# Single-residue variants of a minibinder against an Acinetobacter LprI domain protein

The target is the lysozyme inhibitor LprI N-terminal domain-containing protein from Acinetobacter.

Target sequence: MKNRFLSLLGFSLLACASFNASANTSSDSIRAELEKLRLVNVKCAAVSNDPFDAKHLNCYTNVYNRASQLGSLASKYINNEEAPRVLADHNRNFTQLLANCDQLYAGQTAKYKTLSMQCKATNKLGWAMFIPALMK

Starting minibinder sequence: SKLEELIDKVLDIINKGMAKGKSPVEIIQELQKLFAGAKDDQEFNDLQMIIQFVPELLAENSGKKRLSDDAKKEFKDKVIDVHKELQ

All structures and binding outcomes described here are computational predictions, not measurements.

## 1. Leu86 to Ala

Changing Leu86 to Ala in binder helix 4 is expected to enhance affinity over the starting design. The starting design cannot be placed reliably on the target, whereas the variant docks with Ala86 against target Val42. A methyl group may fit where leucine is too bulky. This variant becomes the running best.

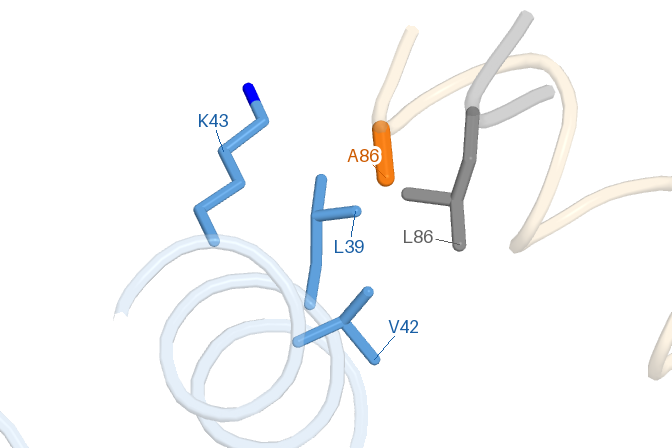
Binder Leu86 to Ala, with the old side chain in gray, the new one in orange and target Leu39, Val42 and Lys43 in blue. Dashes in these pictures mark polar contacts in a single prediction; the text follows the consensus of the predictions, so the two can differ.

## 2. Gln52 to Tyr

The replacement Gln52 to Tyr, in binder helix 3, is predicted to be strongly deleterious. Gln52 lies against target Arg38 and Asn41 and hydrogen-bonds to the latter. With tyrosine, no dependable binding mode emerges, suggesting that a rigid ring cannot reproduce the fit of the flexible amide. Gln52 is retained.

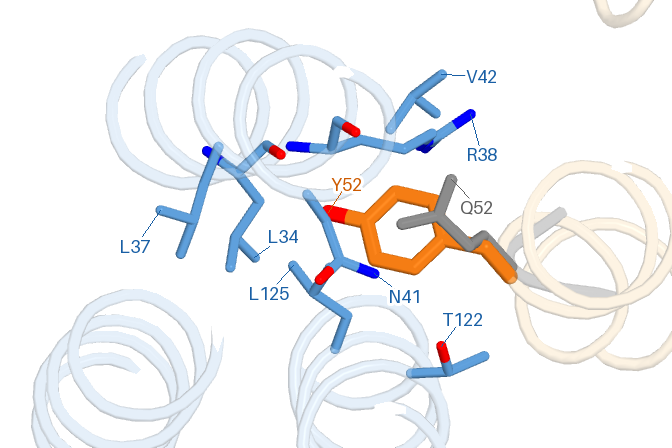
Binder Gln52 to Tyr, overlaid on the earlier design's pose, with target Arg38, Asn41, Val42 and Thr122.

## 3. Ser62 to Leu

With Ser62 to Leu, in a binder loop, the design ranks far higher. Serine has no consistent partner on the target, while leucine reaches target Val86. Binder Ala59 also gains contact with target Leu134, and binder Val82 with target Leu39, although binder Gln48 stops packing against target Thr122. The leucine probably extends the hydrophobic interface, and it joins Ala86 in the running best.

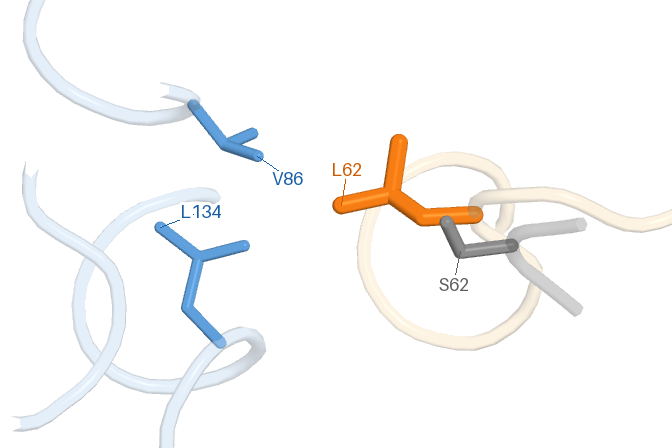
Binder Ser62 to Leu, with target Val86 and Leu134.

## 4. Ala59 to Val

Ala59 to Val, in binder helix 3, is strongly disfavored by the calculation. Alanine nestles among target Phe130, Ala133 and Leu134, of which valine keeps only Phe130. Binder Gln52 gains target Thr122, but binder Pro55, Glu56 and Leu62 lose their packing against target Phe130, Met129 and Val86, respectively. The branched side chain likely pries apart a closely fitted region, and it is not kept.

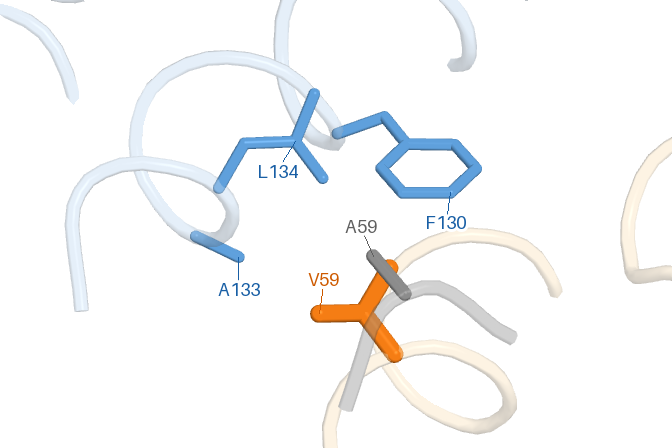
Binder Ala59 to Val, with target Phe130, Ala133 and Leu134.

## 5. Pro55 to Phe

Changing Pro55 to Phe in binder helix 3 is predicted to be neutral. Proline rests on target Gly126 and Phe130. Phenylalanine keeps both and adds target His90, Leu97, Asn123 and Trp127. The contacts do not explain why this wider footprint brings no advantage, and the running best keeps Pro55.

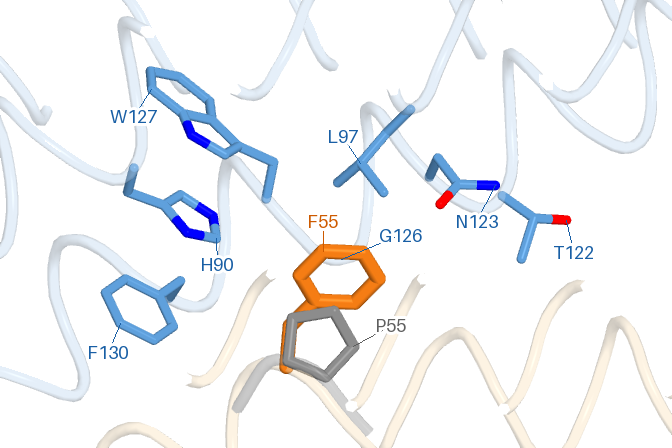
Binder Pro55 to Phe, with target His90, Leu97, Asn123, Gly126, Trp127 and Phe130.

## 6. Glu85 to Met

The variant with Glu85 to Met, in binder helix 4, is expected to be a weaker binder. Either side chain lies against target Leu39, so the more hydrophobic residue finds no new partner. Farther away, binder Ala59 loses target Leu134 and binder Leu62 loses target Val86, which may reflect a shift in how the binder sits. Glu85 stays.

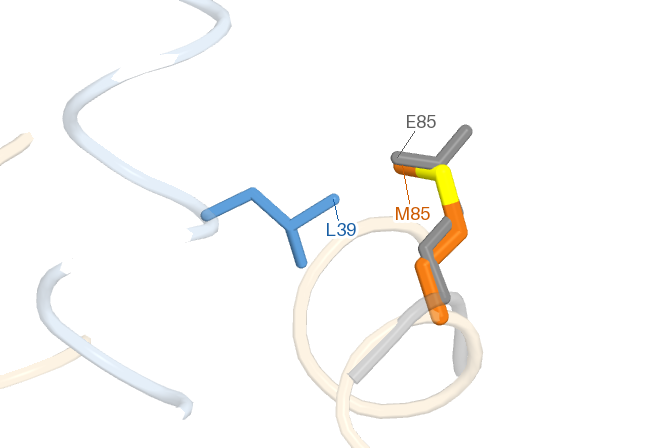
Binder Glu85 to Met, with target Leu39.

## 7. Pro24 to Tyr

Pro24 to Tyr, in binder helix 2, ranks lower than the running best. Proline touches target Phe130, and tyrosine additionally reaches target His90, Asn93 and Leu97. However, binder Val25 and Gln29 come away from Leu97, and binder Gln32 loses its hydrogen bond to that residue's backbone. The ring appears to gain its contacts at its neighbors' expense, and Pro24 is retained.

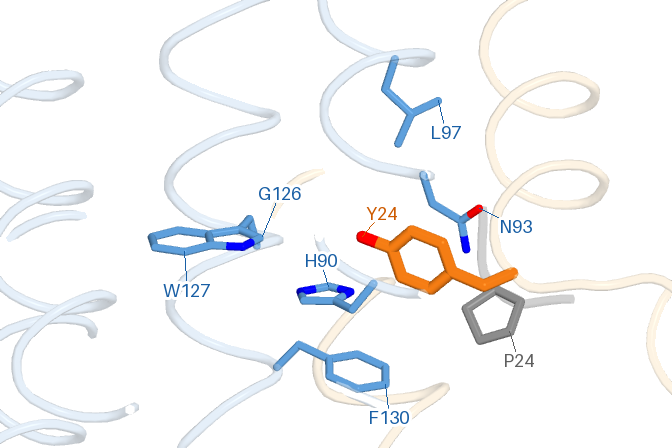
Binder Pro24 to Tyr, with target His90, Asn93, Leu97 and Phe130.

## 8. Gln48 to Lys

The replacement Gln48 to Lys, in binder helix 3, is expected to reduce affinity sharply. Glutamine sits against target Gln118 and hydrogen-bonds to target Thr122. The variant docks differently, with lysine beside target Asn100 and Leu104 and hydrogen-bonded to target Gln103. A longer, charged side chain that cannot accept a hydrogen bond may be unsuited to the original site. Gln48 is kept.

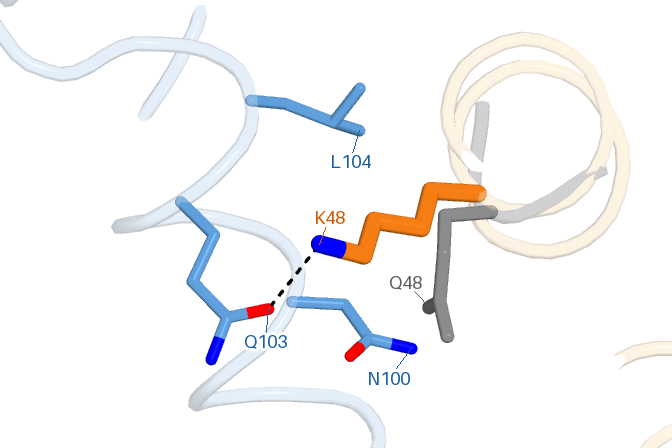
Binder Gln48 to Lys, with the old binder overlaid on the new pose beside target Asn100, Gln103 and Leu104.

## 9. Val25 to Gln

Changing Val25 to Gln in binder helix 2 is predicted to be deleterious. Valine contacts target His90, Asn93 and Leu97, whereas glutamine meets only Asn93. Target Leu97 also loses its contact with binder Gln29 and its backbone hydrogen bond with binder Gln32, and binder Ala59 parts from target Leu134. A compact nonpolar group seems to cover this patch better than an amide, and Val25 remains.

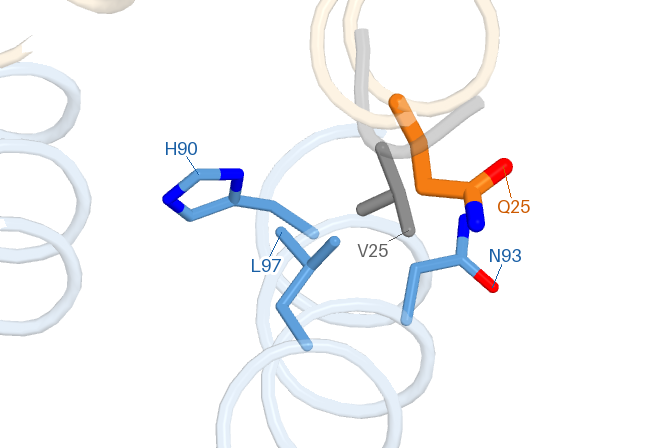
Binder Val25 to Gln, with target His90, Asn93 and Leu97.

## 10. Glu56 to Met

With Glu56 to Met, in binder helix 3, the design is expected to be a much weaker binder. Glutamate forms salt bridges with target Arg31 and Arg38 and leans on target Met129, though it also lies near the like-charged target Glu35. The methionine variant has no well-defined placement on the target. Attraction to the arginines probably outweighs any repulsion from Glu35, and the running best is unchanged.

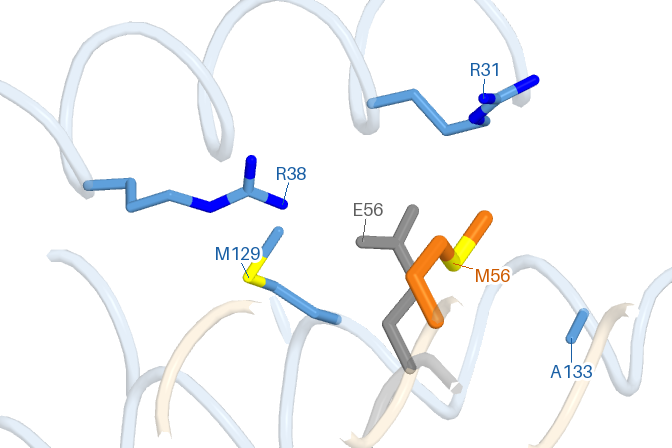
Binder Glu56 to Met, with target Arg31, Arg38, Met129 and Ala133.

## 11. Phe35 to Met

Phe35 to Met, in binder helix 2, is favored by the calculation. Phenylalanine only grazes target Leu104 and Tyr105, and methionine only grazes Tyr105, so direct contact offers little explanation. The adjacent binder Ala36, however, now settles against both target residues. Binder Gln48 moves its hydrogen bond from target Thr122 to Gln118, while binder Pro55 loses target Phe130 and binder Ala59 loses target Leu134.

Flexible, unbranched methionine may let this part of helix 2 sit closer to the target. Met35 is carried forward with Leu62 and Ala86 in the new running best.

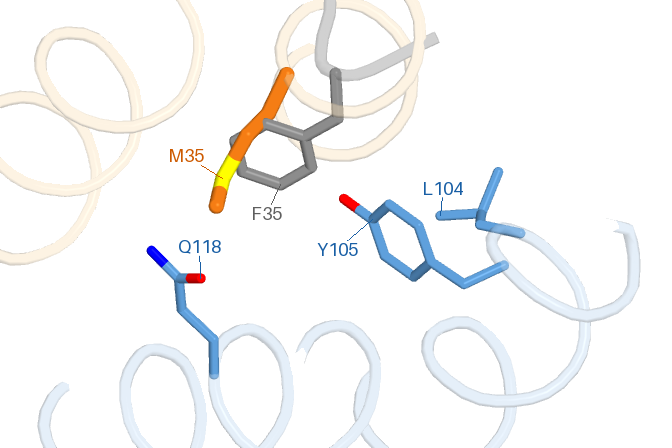
Binder Phe35 to Met, with target Leu104, Tyr105 and Gln118.

## 12. Ala59 to Trp

The variant with Ala59 to Trp, in binder helix 3, ranks lower. Tryptophan keeps alanine's contact with target Phe130 but trades target Ala133 for Phe94, and binder Gln29 and Gln32 no longer pack against target Leu97. Together with the valine result, this suggests that the site suits a small residue, although the penalty does not simply grow with size. Ala59 stays.

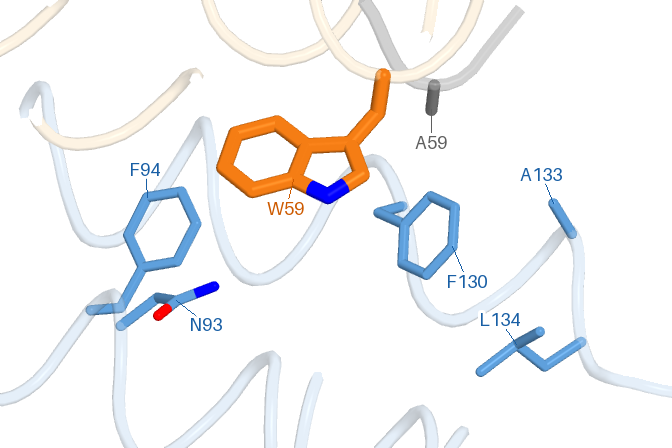
Binder Ala59 to Trp, with target Phe94, Phe130, Ala133 and Leu134.

## 13. Asn45 to Val

Asn45 to Val, in binder helix 3, is expected to reduce affinity greatly. Asparagine hydrogen-bonds to target Gln118, while valine, with no polar group, merely brushes target Ala45. Binder Gln32, Pro55 and Glu56 lose packing against target Leu97, Phe94 and Met129, respectively, and binder Lys78 approaches the likewise positive target Arg38. The hydrogen bond may help hold the wider interface in register. Asn45 is retained.

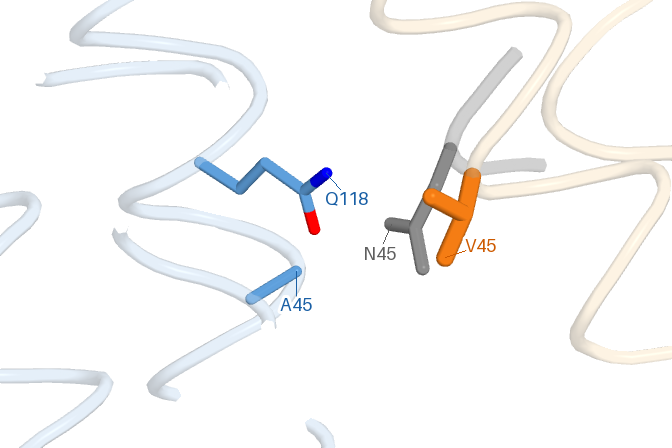
Binder Asn45 to Val, with target Ala45 and Gln118.

## 14. Gln52 to Thr

The calculation disfavors Gln52 to Thr in binder helix 3. Glutamine lies along target Arg38 and hydrogen-bonds to its backbone and to target Asn41. Threonine still touches and hydrogen-bonds to Arg38 and adds target Thr122 and Leu125, but it gives up Asn41. Elsewhere, binder Gln48 regains its hydrogen bond to Thr122 and binder Pro55 its contact with target Phe130, while binder Val82 loses target Leu39.

As tyrosine also ranks below glutamine, the site probably depends on an amide with the reach to link the Arg38 backbone and Asn41. Gln52 is kept.

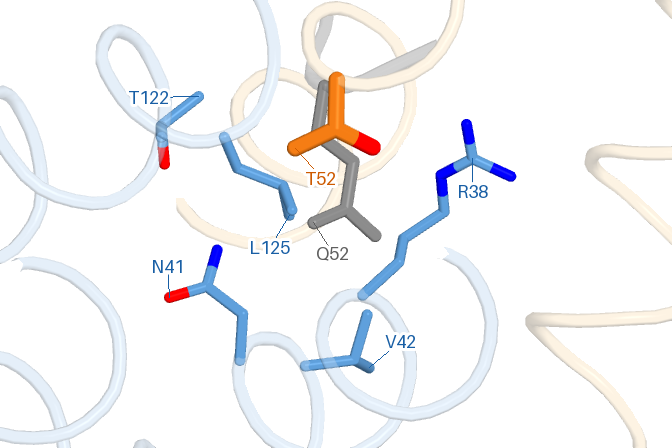
Binder Gln52 to Thr, with target Arg38, Asn41, Thr122 and Leu125.

## 15. Ala86 to Tyr

Changing Ala86 to Tyr in binder helix 4 is predicted to be highly deleterious. Tyrosine keeps alanine's contact with target Val42 and adds target Lys43, and binder Val25, Gln52 and Pro55 gain packing against target Phe94, Asn41 and Phe130, respectively. Binder Gln32, however, loses its hold on target Leu97, including the backbone hydrogen bond, and its hydrogen bond to target Asn100. Bulk at position 86 may tilt the binder, consistent with alanine also outranking leucine. Ala86 remains.

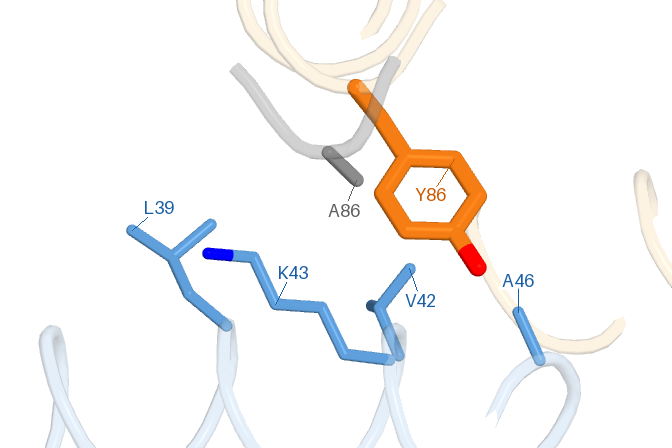
Binder Ala86 to Tyr, with target Leu39, Val42, Lys43 and Ala46.

## 16. Met35 to Leu

With Met35 to Leu, in binder helix 2, the design ranks far lower. Both side chains make only glancing contact with target Tyr105, but binder Ala36 now loses target Leu104, and binder Gln32 loses both its packing and its backbone hydrogen bond at target Leu97. Since methionine outranks both leucine and phenylalanine, its shape probably matters more than hydrophobicity alone. The running best keeps Met35.

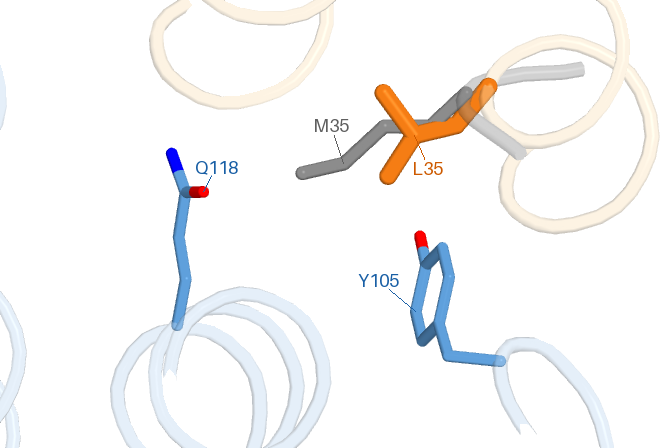
Binder Met35 to Leu, with target Tyr105 and Gln118.

## The final design and what the target favors

The best design overall is variant 11, which combines Leu86 to Ala, Ser62 to Leu and Phe35 to Met. It ranks far higher than the starting design, and its interface is predicted with confidence.

Final sequence: SKLEELIDKVLDIINKGMAKGKSPVEIIQELQKLMAGAKDDQEFNDLQMIIQFVPELLAENLGKKRLSDDAKKEFKDKVIDVHKEAQ

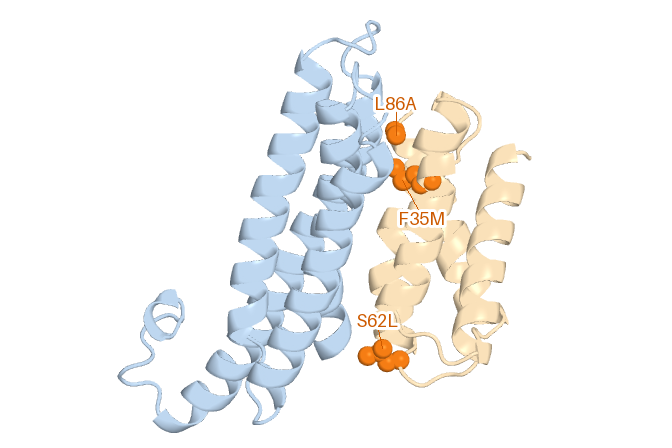
The whole final complex, with the target in pale blue, the binder in pale orange and the side chains that differ from the start as orange spheres.

The predictions favor a precisely matched set of polar residues along binder helix 3. Asn45 and Gln48 hydrogen-bond to target Gln118, Gln52 links target Asn41 and the Arg38 backbone, and Glu56 forms a salt bridge with Arg38. Every replacement tried at these positions ranks lower, which argues for keeping the three amides and the negative charge.

Around them, the calculation favors closely fitting nonpolar side chains. Binder Val25 covers target Leu97, supported by binder Ile28, Gln29 and the hydrogen-bonding Gln32, whose contacts are lost in several lower-ranked variants. Alanine is preferred at binder position 59, facing target Phe130 and Ala133, and at position 86, facing target Val42. Binder Phe44, Met49 and Phe53 add packing but are untested. At the margins, the predictions favor flexible methionine at binder position 35 and hydrophobic leucine at 62, although neither is among the main contacts of the final model.

The changes to avoid, according to the predictions, are enlarging binder Ala59 or Ala86, making Val25 polar, and exchanging Asn45, Glu56 or Glu85 for a hydrophobic residue. Aromatic rings in place of binder Pro24 or Pro55 touch more of the target without ranking higher, so added contact alone is not expected to make a stronger binder.